# A minibinder on the surface of a MarR-type protein

The surface covered by the binder ran from an arginine-rich helix, across the start of another helix, to a loop. It belonged to an HTH MarR-type domain-containing protein from Actinomycetes. All structures and outcomes here were computed rather than measured.

Target: MTSPGPADTAAELADALTRAMKRIRRRTMQRLEPYGITPAQARALRTLAHAPGCESAETMRLSELAERLRIAPRSATTVVDALEEAGLVARTPDPADRRAVRLVLTTAGHGALERISQVRHEVAQQYFGPVSPAEQDSLLRALRHAEEAYEAGTTP

Starting binder, 86 residues: SGKEELARKMKEEAYAKLPSAEEYLRSKGLLSPRNMRRLRAKVDDYVDDYVRDMDSFTPAYAADAVQMAYDELLDEIELDEALAAA

Computed backbone of the complex, before any changes:
Amino acid sequence: MTSPGPADTAAELADALTRAMKRIRRRTMQRLEPYGITPAQARALRTLAHAPGCESAETMRLSELAERLRIAPRSATTVVDALEEAGLVARTPDPADRRAVRLVLTTAGHGALERISQVRHEVAQQYFGPVSPAEQDSLLRALRHAEEAYEAGTTP
Amino acid sequence: SGKEELARKMKEEAYAKLPSAEEYLRSKGLLSPRNMRRLRAKVDDYVDDYVRDMDSFTPAYAADAVQMAYDELLDEIELDEALAAA
């Protein structure tokens, strides 16, 4: 057996990051179950809240949500129906086109987003608990460096 | 065992949701036997990961496994195209 070279190490790092992300996400979703928040609801709520380039981050056309989630329009309708039934999202007419529907986060929807964020932070703290603060800082700097280089090479 | 049975049930439920994923892939010109094999393999991986920490079957998580596998496949295709253009 030979030790991995630098290119092999990058591949191993990618695999390790993927596993870490999957474990944190899975544990977060499990801890959200008592609150009645499904993975689909969490994903849609975060997409509505983080719509870059939108004048209102909490309002988005249903068609835009489907595109951002990369799902068929009728699948997006199903997700939105569930969110509306849970009281997390409301439909409102688009002021610029009354035939179009915009999605608005309710007060309960904002509360759900805050809960999702808090649970994710707690899970991440537990996952990285065995890793020293110095090692965490070093990892974070390396990841930020890679991201900054990627953005510089791909952004017009 | 119980974990094997849970995985089997969840994969069956997840596979029942693949036609919706096929619809989107077709609309983007990405539907192919290779991409469907990749998608199914990723679904299996997500289900196996989920089952390790679950005590009971949850249809919402089967749907989520399909969505995560699907997003990962699309991201890989997008990256491959970007690298080929560079």

Binder helix 2 lay along target Lys22, Arg25 and Arg26. Helix 3 stretched from target Met29 past Arg43 to Arg70, where helix 1 also made contact. Each trial altered the incumbent, the best design so far, and substitutions were carried forward only where stated.

## Helix 3 and the preceding loop

Trial 1 made M54L and M68E. Binder Met54, in the loop, grazed target Gln30, while Met68 on helix 3 rested against target Arg25. Predicted binding improved, and both were kept. Leu54 settled against Gln30, and Glu68 formed salt bridges with target Arg25 and Arg26, plausibly supplying a countercharge that methionine lacked.

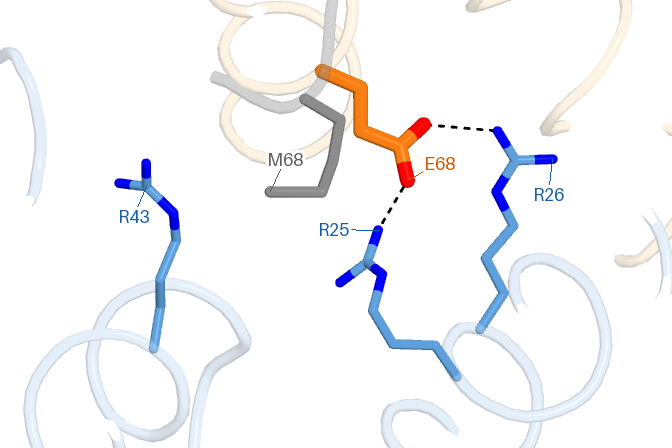
M68E beside target Arg25, Arg26 and Arg43, with the old side chain gray, the new one orange and target residues blue. These views use one predicted model apiece and draw its polar contacts as dashes; a bond that most other predictions lack is treated as absent in the text.

Trial 2 combined Y24F, L54Y, A60T and E78V. The old residues touched, respectively, target Arg70 and Ile71, Gln30, Thr38 and, faintly, Arg70. The modelled grip loosened greatly. No reliable complex emerged, so contacts could not identify a cause.

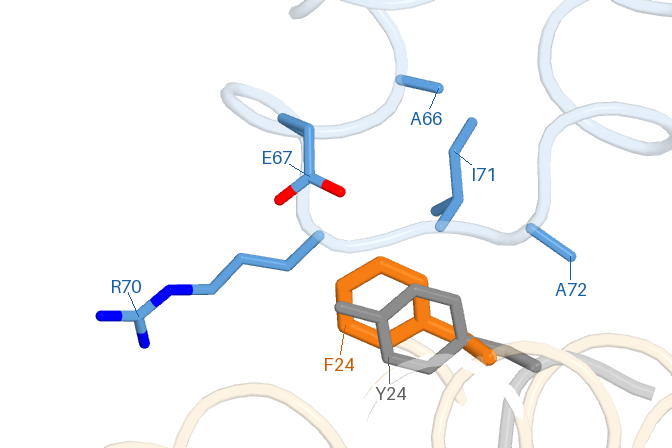
Y24F near target Arg70, Ile71 and Ala72.

Trial 3 made D64Q and E68D. Both original acids paired with target Arg25, and Glu68 also with target Arg26. This left a much weaker predicted binder. Gln64 touched Arg25 without a salt bridge, and the shorter Asp68 bridged to Arg25 alone, suggesting that charge, reach or both mattered.

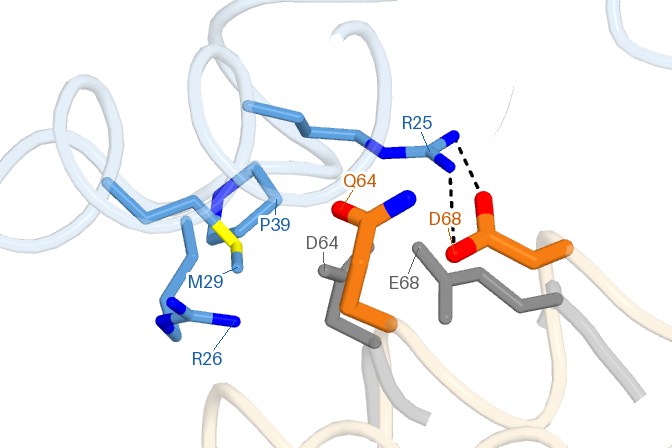
D64Q and E68D with target Arg25, Arg26, Met29 and Pro39.

Trial 4 introduced R52D, D64F, Q67D and D75Y. Binder Arg52 sat near target Arg23, Asp64 paired with target Arg25, Gln67 touched target Arg43 and Leu69, and Asp75 paired with target Arg70. Severe impairment was predicted. The binder could not be placed confidently, perhaps because salt-bridging acids had become bulky rings.

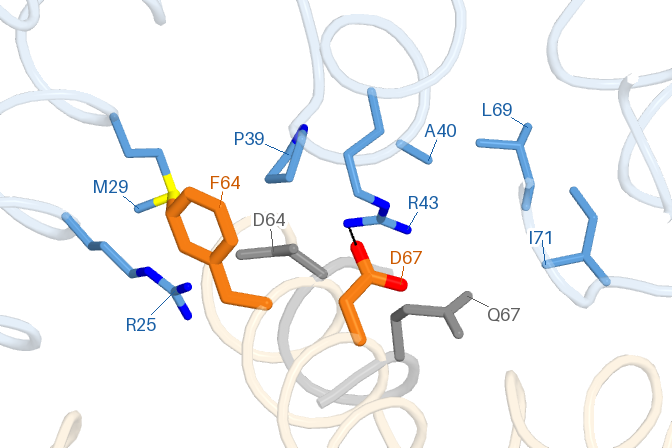
D64F and Q67D among target Arg25, Pro39, Arg43 and Leu69.

Trial 5 made L54V and E68R, replacing the leucine against target Gln30 and the glutamate bridging target Arg25 and Arg26. The computed grip loosened. Val54 hardly reached Gln30, and Arg68 lay against target Arg25 and Arg43, where like charges probably repelled.

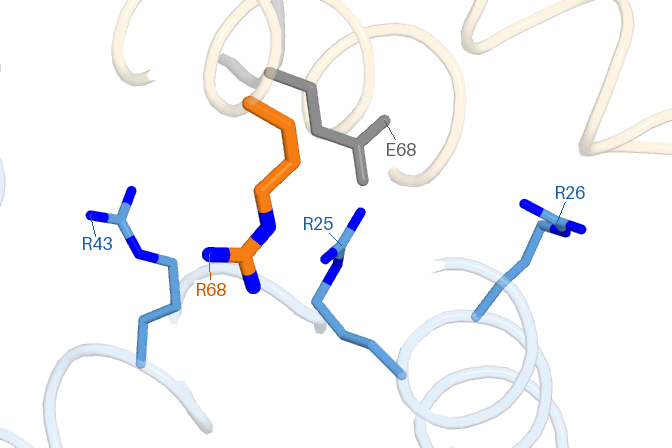
E68R beside target Arg25, Arg26 and Arg43.

## Along the target's basic helix and out to its loop

Trial 6 combined E23Q, D49E, L54F and D71N. The three old acids paired with target Arg74, Arg26 and Arg43, respectively, and Leu54 touched target Gln30. The result was a stronger predicted binder, which became the incumbent. Phe54 spread across target Arg26, Arg27 and Gln30, Glu49 retained its bridge, Asn71 made a backbone hydrogen bond with target Arg70, and Gln23 lost steady contact. The ring's broader packing may have helped, though its share was not isolated.

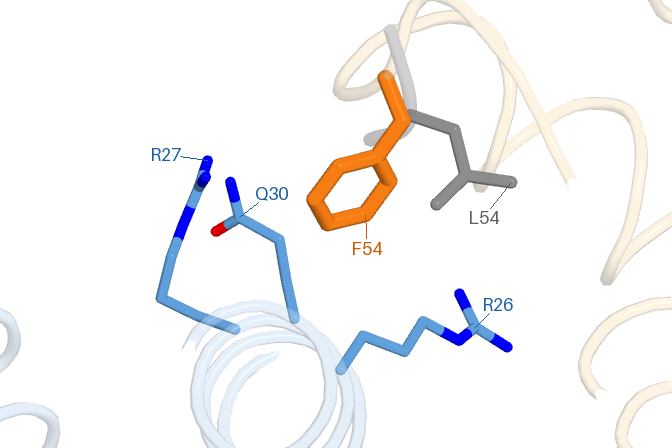
L54F with target Arg26, Arg27 and Gln30.

Trial 7 made D53L and D75Y. Binder Asp53 skimmed target Arg27, and Asp75 paired with target Arg70. Predicted binding fell sharply. No dependable pose remained, though removing acids beside a basic surface was a plausible cause.

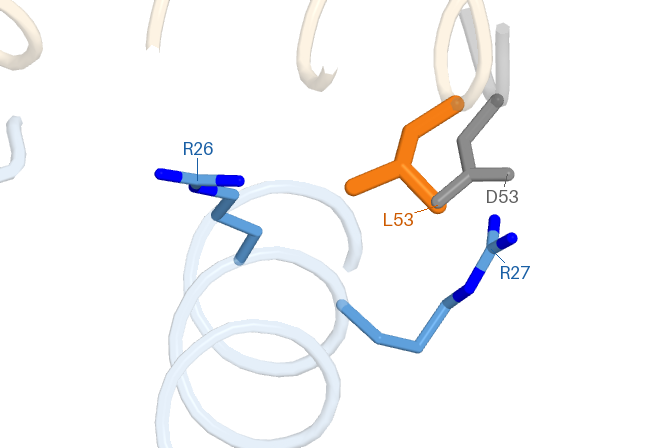
D53L, overlaid on the earlier design's pose, near target Arg26 and Arg27.

Trial 8 made Y46F and L74F, where the old side chains leaned on target Arg26 and Arg70, respectively. The modelled grip was essentially unchanged. Each phenylalanine kept its predecessor's partner, apparently offering equivalent packing.

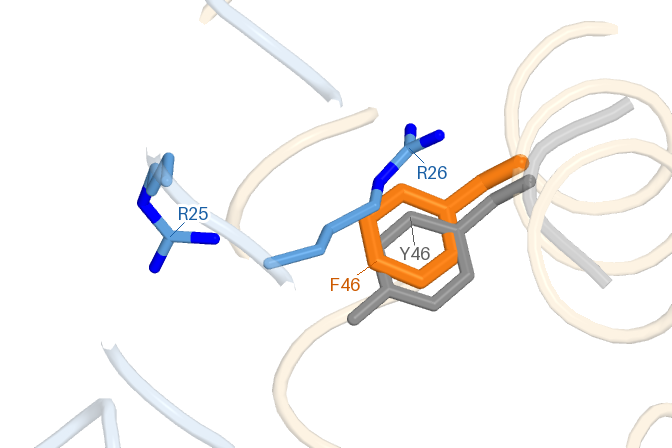
Y46F beside target Arg25 and Arg26.

Trial 9 made D53E and Y61H. Binder Asp53 scarcely reached target Arg27, while Tyr61 lay against target Met29 and Pro39 and hydrogen-bonded to the Met29 backbone. This left an about equally good predicted binder. Glu53 gained salt bridges to target Arg26 and Arg27, but His61 made only glancing contacts, so gain and loss may have cancelled.

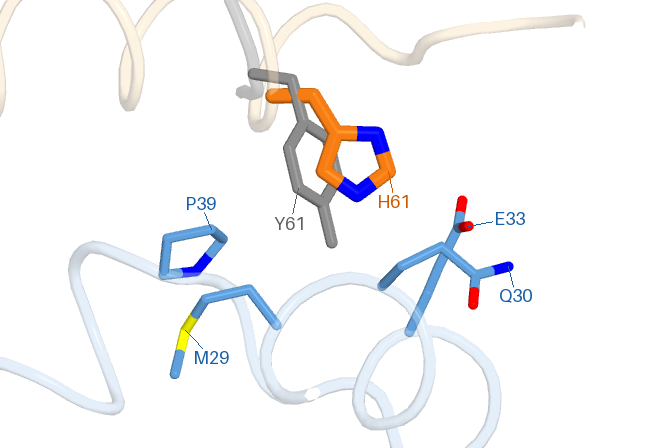
Y61H among target Met29, Gln30, Glu33 and Pro39.

Trial 10 introduced F54Y and L74K. Binder Phe54 covered target Arg26, Arg27 and Gln30, and Leu74 touched target Arg70. A large predicted impairment followed. Tyr54 lost Arg26, while Lys74 stayed against Arg70. The added hydroxyl, or a positive charge beside arginine, could have been responsible.

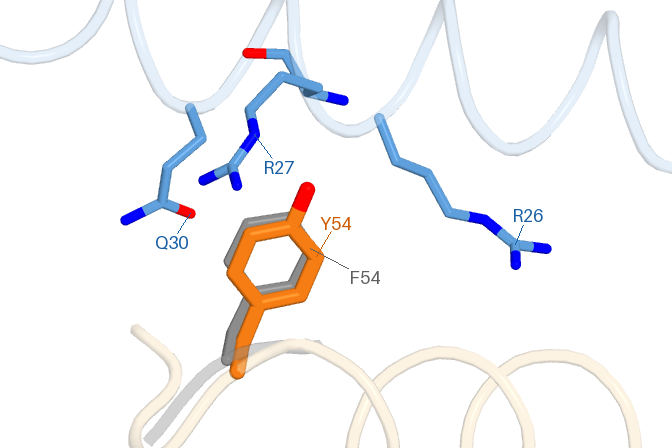
F54Y with target Arg26, Arg27 and Gln30.

Trial 11 made K28Q and F54R. Binder Lys28 had no steady partner, whereas Phe54 lay across target Arg26, Arg27 and Gln30. The computed grip slackened greatly. Arg54 instead engaged target Glu33 and the Gln30 backbone, and binder Asp64 and Glu72 lost salt bridges. The new polar contacts apparently could not pay for a rearranged interface.

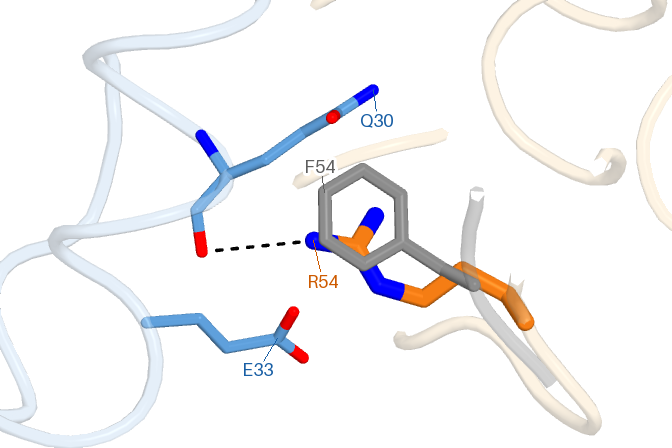
F54R near target Gln30 and Glu33, with the old binder overlaid on the new pose.

## The aromatic and acidic side chains of the binder's helices

Trial 12 made E68Y and E72W. Binder Glu68 now bridged target Arg25 and Arg43, and Glu72 paired with target Lys22. The predicted binder was far weaker. Tyr68 rested on Lys22 and Trp72 found no steady partner, suggesting that aromatic bulk could not replace charge pairing here.

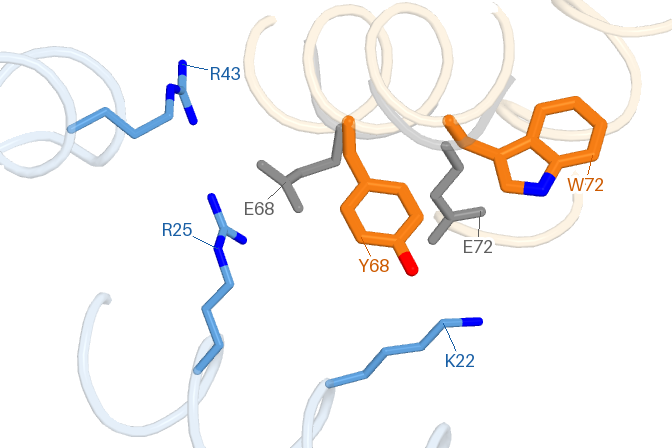
E68Y and E72W with target Lys22, Arg25 and Arg43.

Trial 13 made Y24H and Y70F. Binder Tyr24 touched target Arg70 and Ile71, while binder Tyr70 lay against that arginine and hydrogen-bonded to its backbone. Little net effect was predicted. His24 kept only Ile71, and Phe70 merely brushed Arg70. Binder Gln67 moved its hydrogen bond to the Arg70 backbone, possibly compensating.

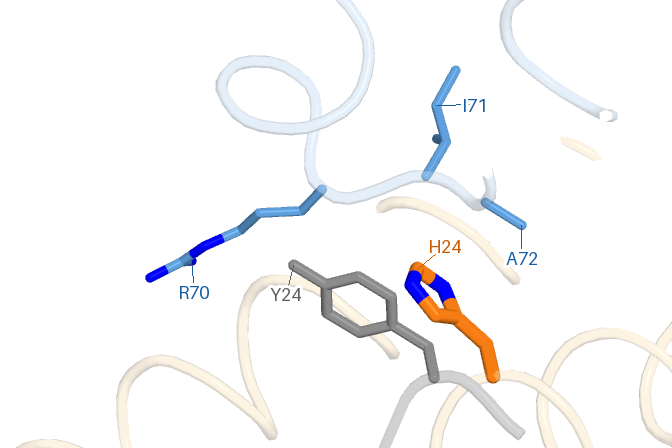
Y24H beside target Arg70, Ile71 and Ala72.

Trial 14 combined Y46F, Y50F, D64N and L74V. Binder Tyr46 and, lightly, Tyr50 touched target Arg26, Asp64 bridged target Arg25 and Arg43, and Leu74 met target Arg70. The modelled grip became much looser. Asn64 hydrogen-bonded to Arg43 but formed no salt bridges, Phe50 grazed target Gln30, and Phe46 and Val74 kept their partners. The lost charge was a likely, though unisolated, cause.

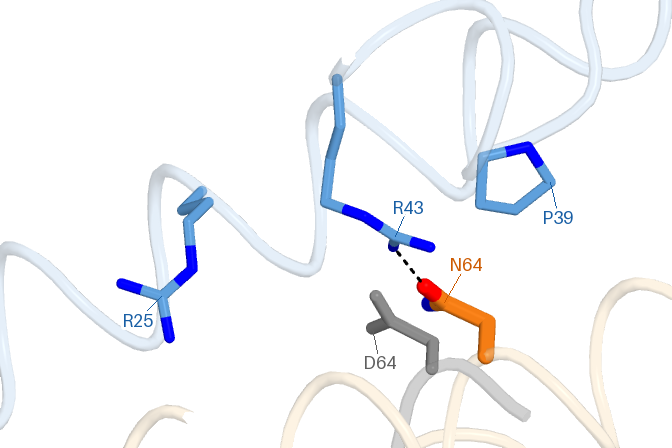
D64N with target Arg25, Pro39 and Arg43.

Trial 15 made Y46A and Y61F. Binder Tyr46 rested on target Arg26, and Tyr61 on target Met29 and Pro39, with a hydrogen bond to the Met29 backbone. This gave a stronger predicted binder, and both were kept. Phe61 lost that bond but added packing against target Gln30. Ala46 largely withdrew from Arg26, which replaced target Arg43 as a partner of binder Glu68. Better ring packing or a more accessible arginine could explain the gain.

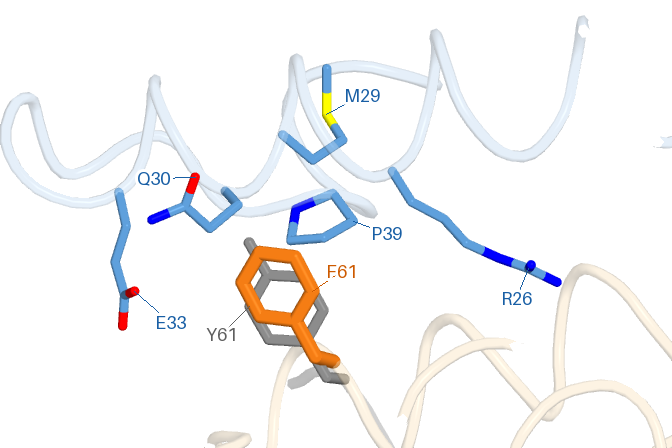
Y61F among target Met29, Gln30, Glu33 and Pro39.

Trial 16 made Y24E and E72Y. Binder Tyr24 lay against target Arg70 and Ile71, and Glu72 paired with target Lys22. Predicted binding was impaired. Glu24 kept Ile71 and hydrogen-bonded to target Ser75 and the Ala72 backbone, while Tyr72 hardly met Lys22. The new bonds seemingly did not offset the lost packing and salt bridge.

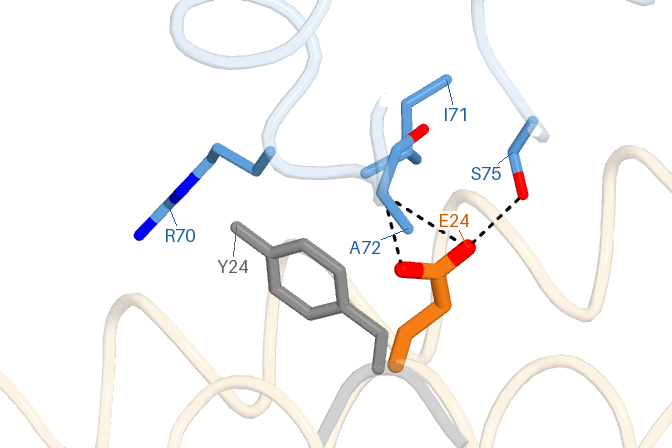
Y24E near target Arg70, Ile71, Ala72 and Ser75.

## Around target Arg25, Arg26 and Arg27

Trial 17 made F54V and E68L. Binder Phe54 covered target Arg26, Arg27 and Gln30, and Glu68 bridged target Arg25 and Arg26. The computed grip weakened. Val54 no longer reached Arg27, and Leu68 touched Arg25 without pairing its charge, so either loss could have contributed.

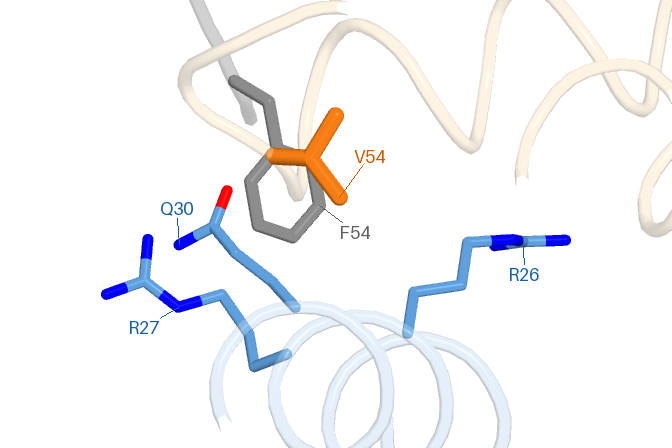
F54V with target Arg26, Arg27 and Gln30.

Trial 18 made D53N and E68K. Binder Asp53 now paired with target Arg23 and made a backbone hydrogen bond with target Arg27, while Glu68 bridged target Arg25 and Arg26. This left a far weaker predicted binder. No trustworthy complex was obtained, plausibly because one acid was neutralized and another reversed amid arginines.

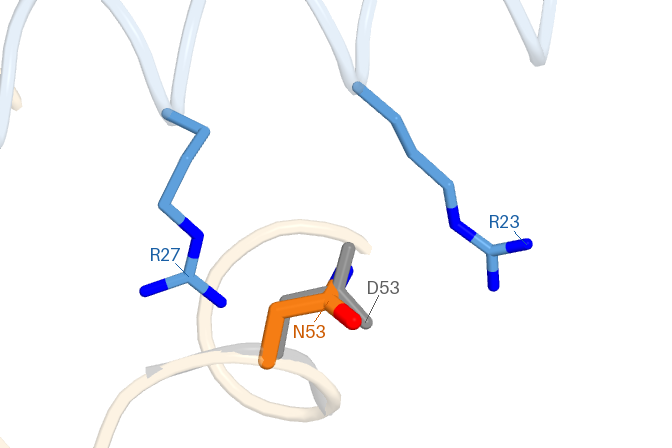
D53N, overlaid on the earlier design's pose, near target Arg23 and Arg27.

## The whole interface

The best design came from trial 15 and was predicted to bind far better than the start. It carried E23Q, Y46A, D49E, M54F (by way of leucine), Y61F, M68E and D71N.

Final binder: SGKEELARKMKEEAYAKLPSAEQYLRSKGLLSPRNMRRLRAKVDDAVDEYVRDFDSFTPAFAADAVQEAYNELLDEIELDEALAAA

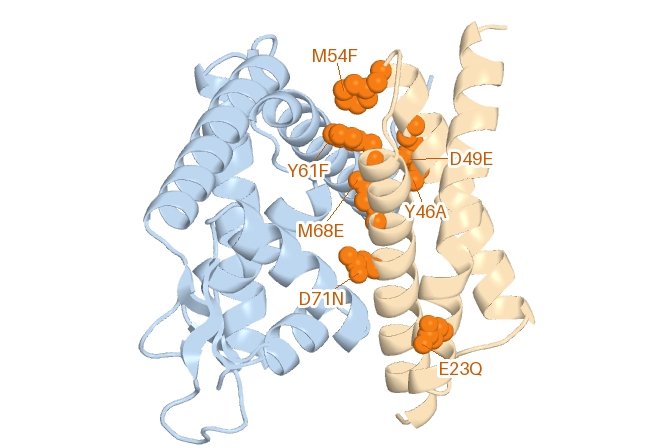
The final complex, with the target pale blue, the binder pale orange and side chains that differ from the start as orange spheres.

Substitutions always came in groups, so preferences at single positions remained inferences. The predictions chiefly favored acids facing the target's basic residues: binder Asp64 against target Arg25 and Arg43, and binder Glu68 against target Arg25 and Arg26. Binder Glu49, Asp53, Glu72, Asp75 and Glu78 supplied further salt bridges.

They also favored nonpolar rings at binder positions 54 and 61, where phenylalanines lay over target Arg26, Arg27 and Gln30, and over target Met29, Gln30 and Pro39. Binder position 46 needed no ring, and modest changes were tolerated around the target's loop, namely histidine at binder position 24 and phenylalanine at 70 or 74.

The predictions disfavored designs that neutralized binder Asp64, shortened, neutralized or reversed Glu68, exchanged Glu72 or Asp75 for an aromatic residue, or put valine, tyrosine or arginine at position 54.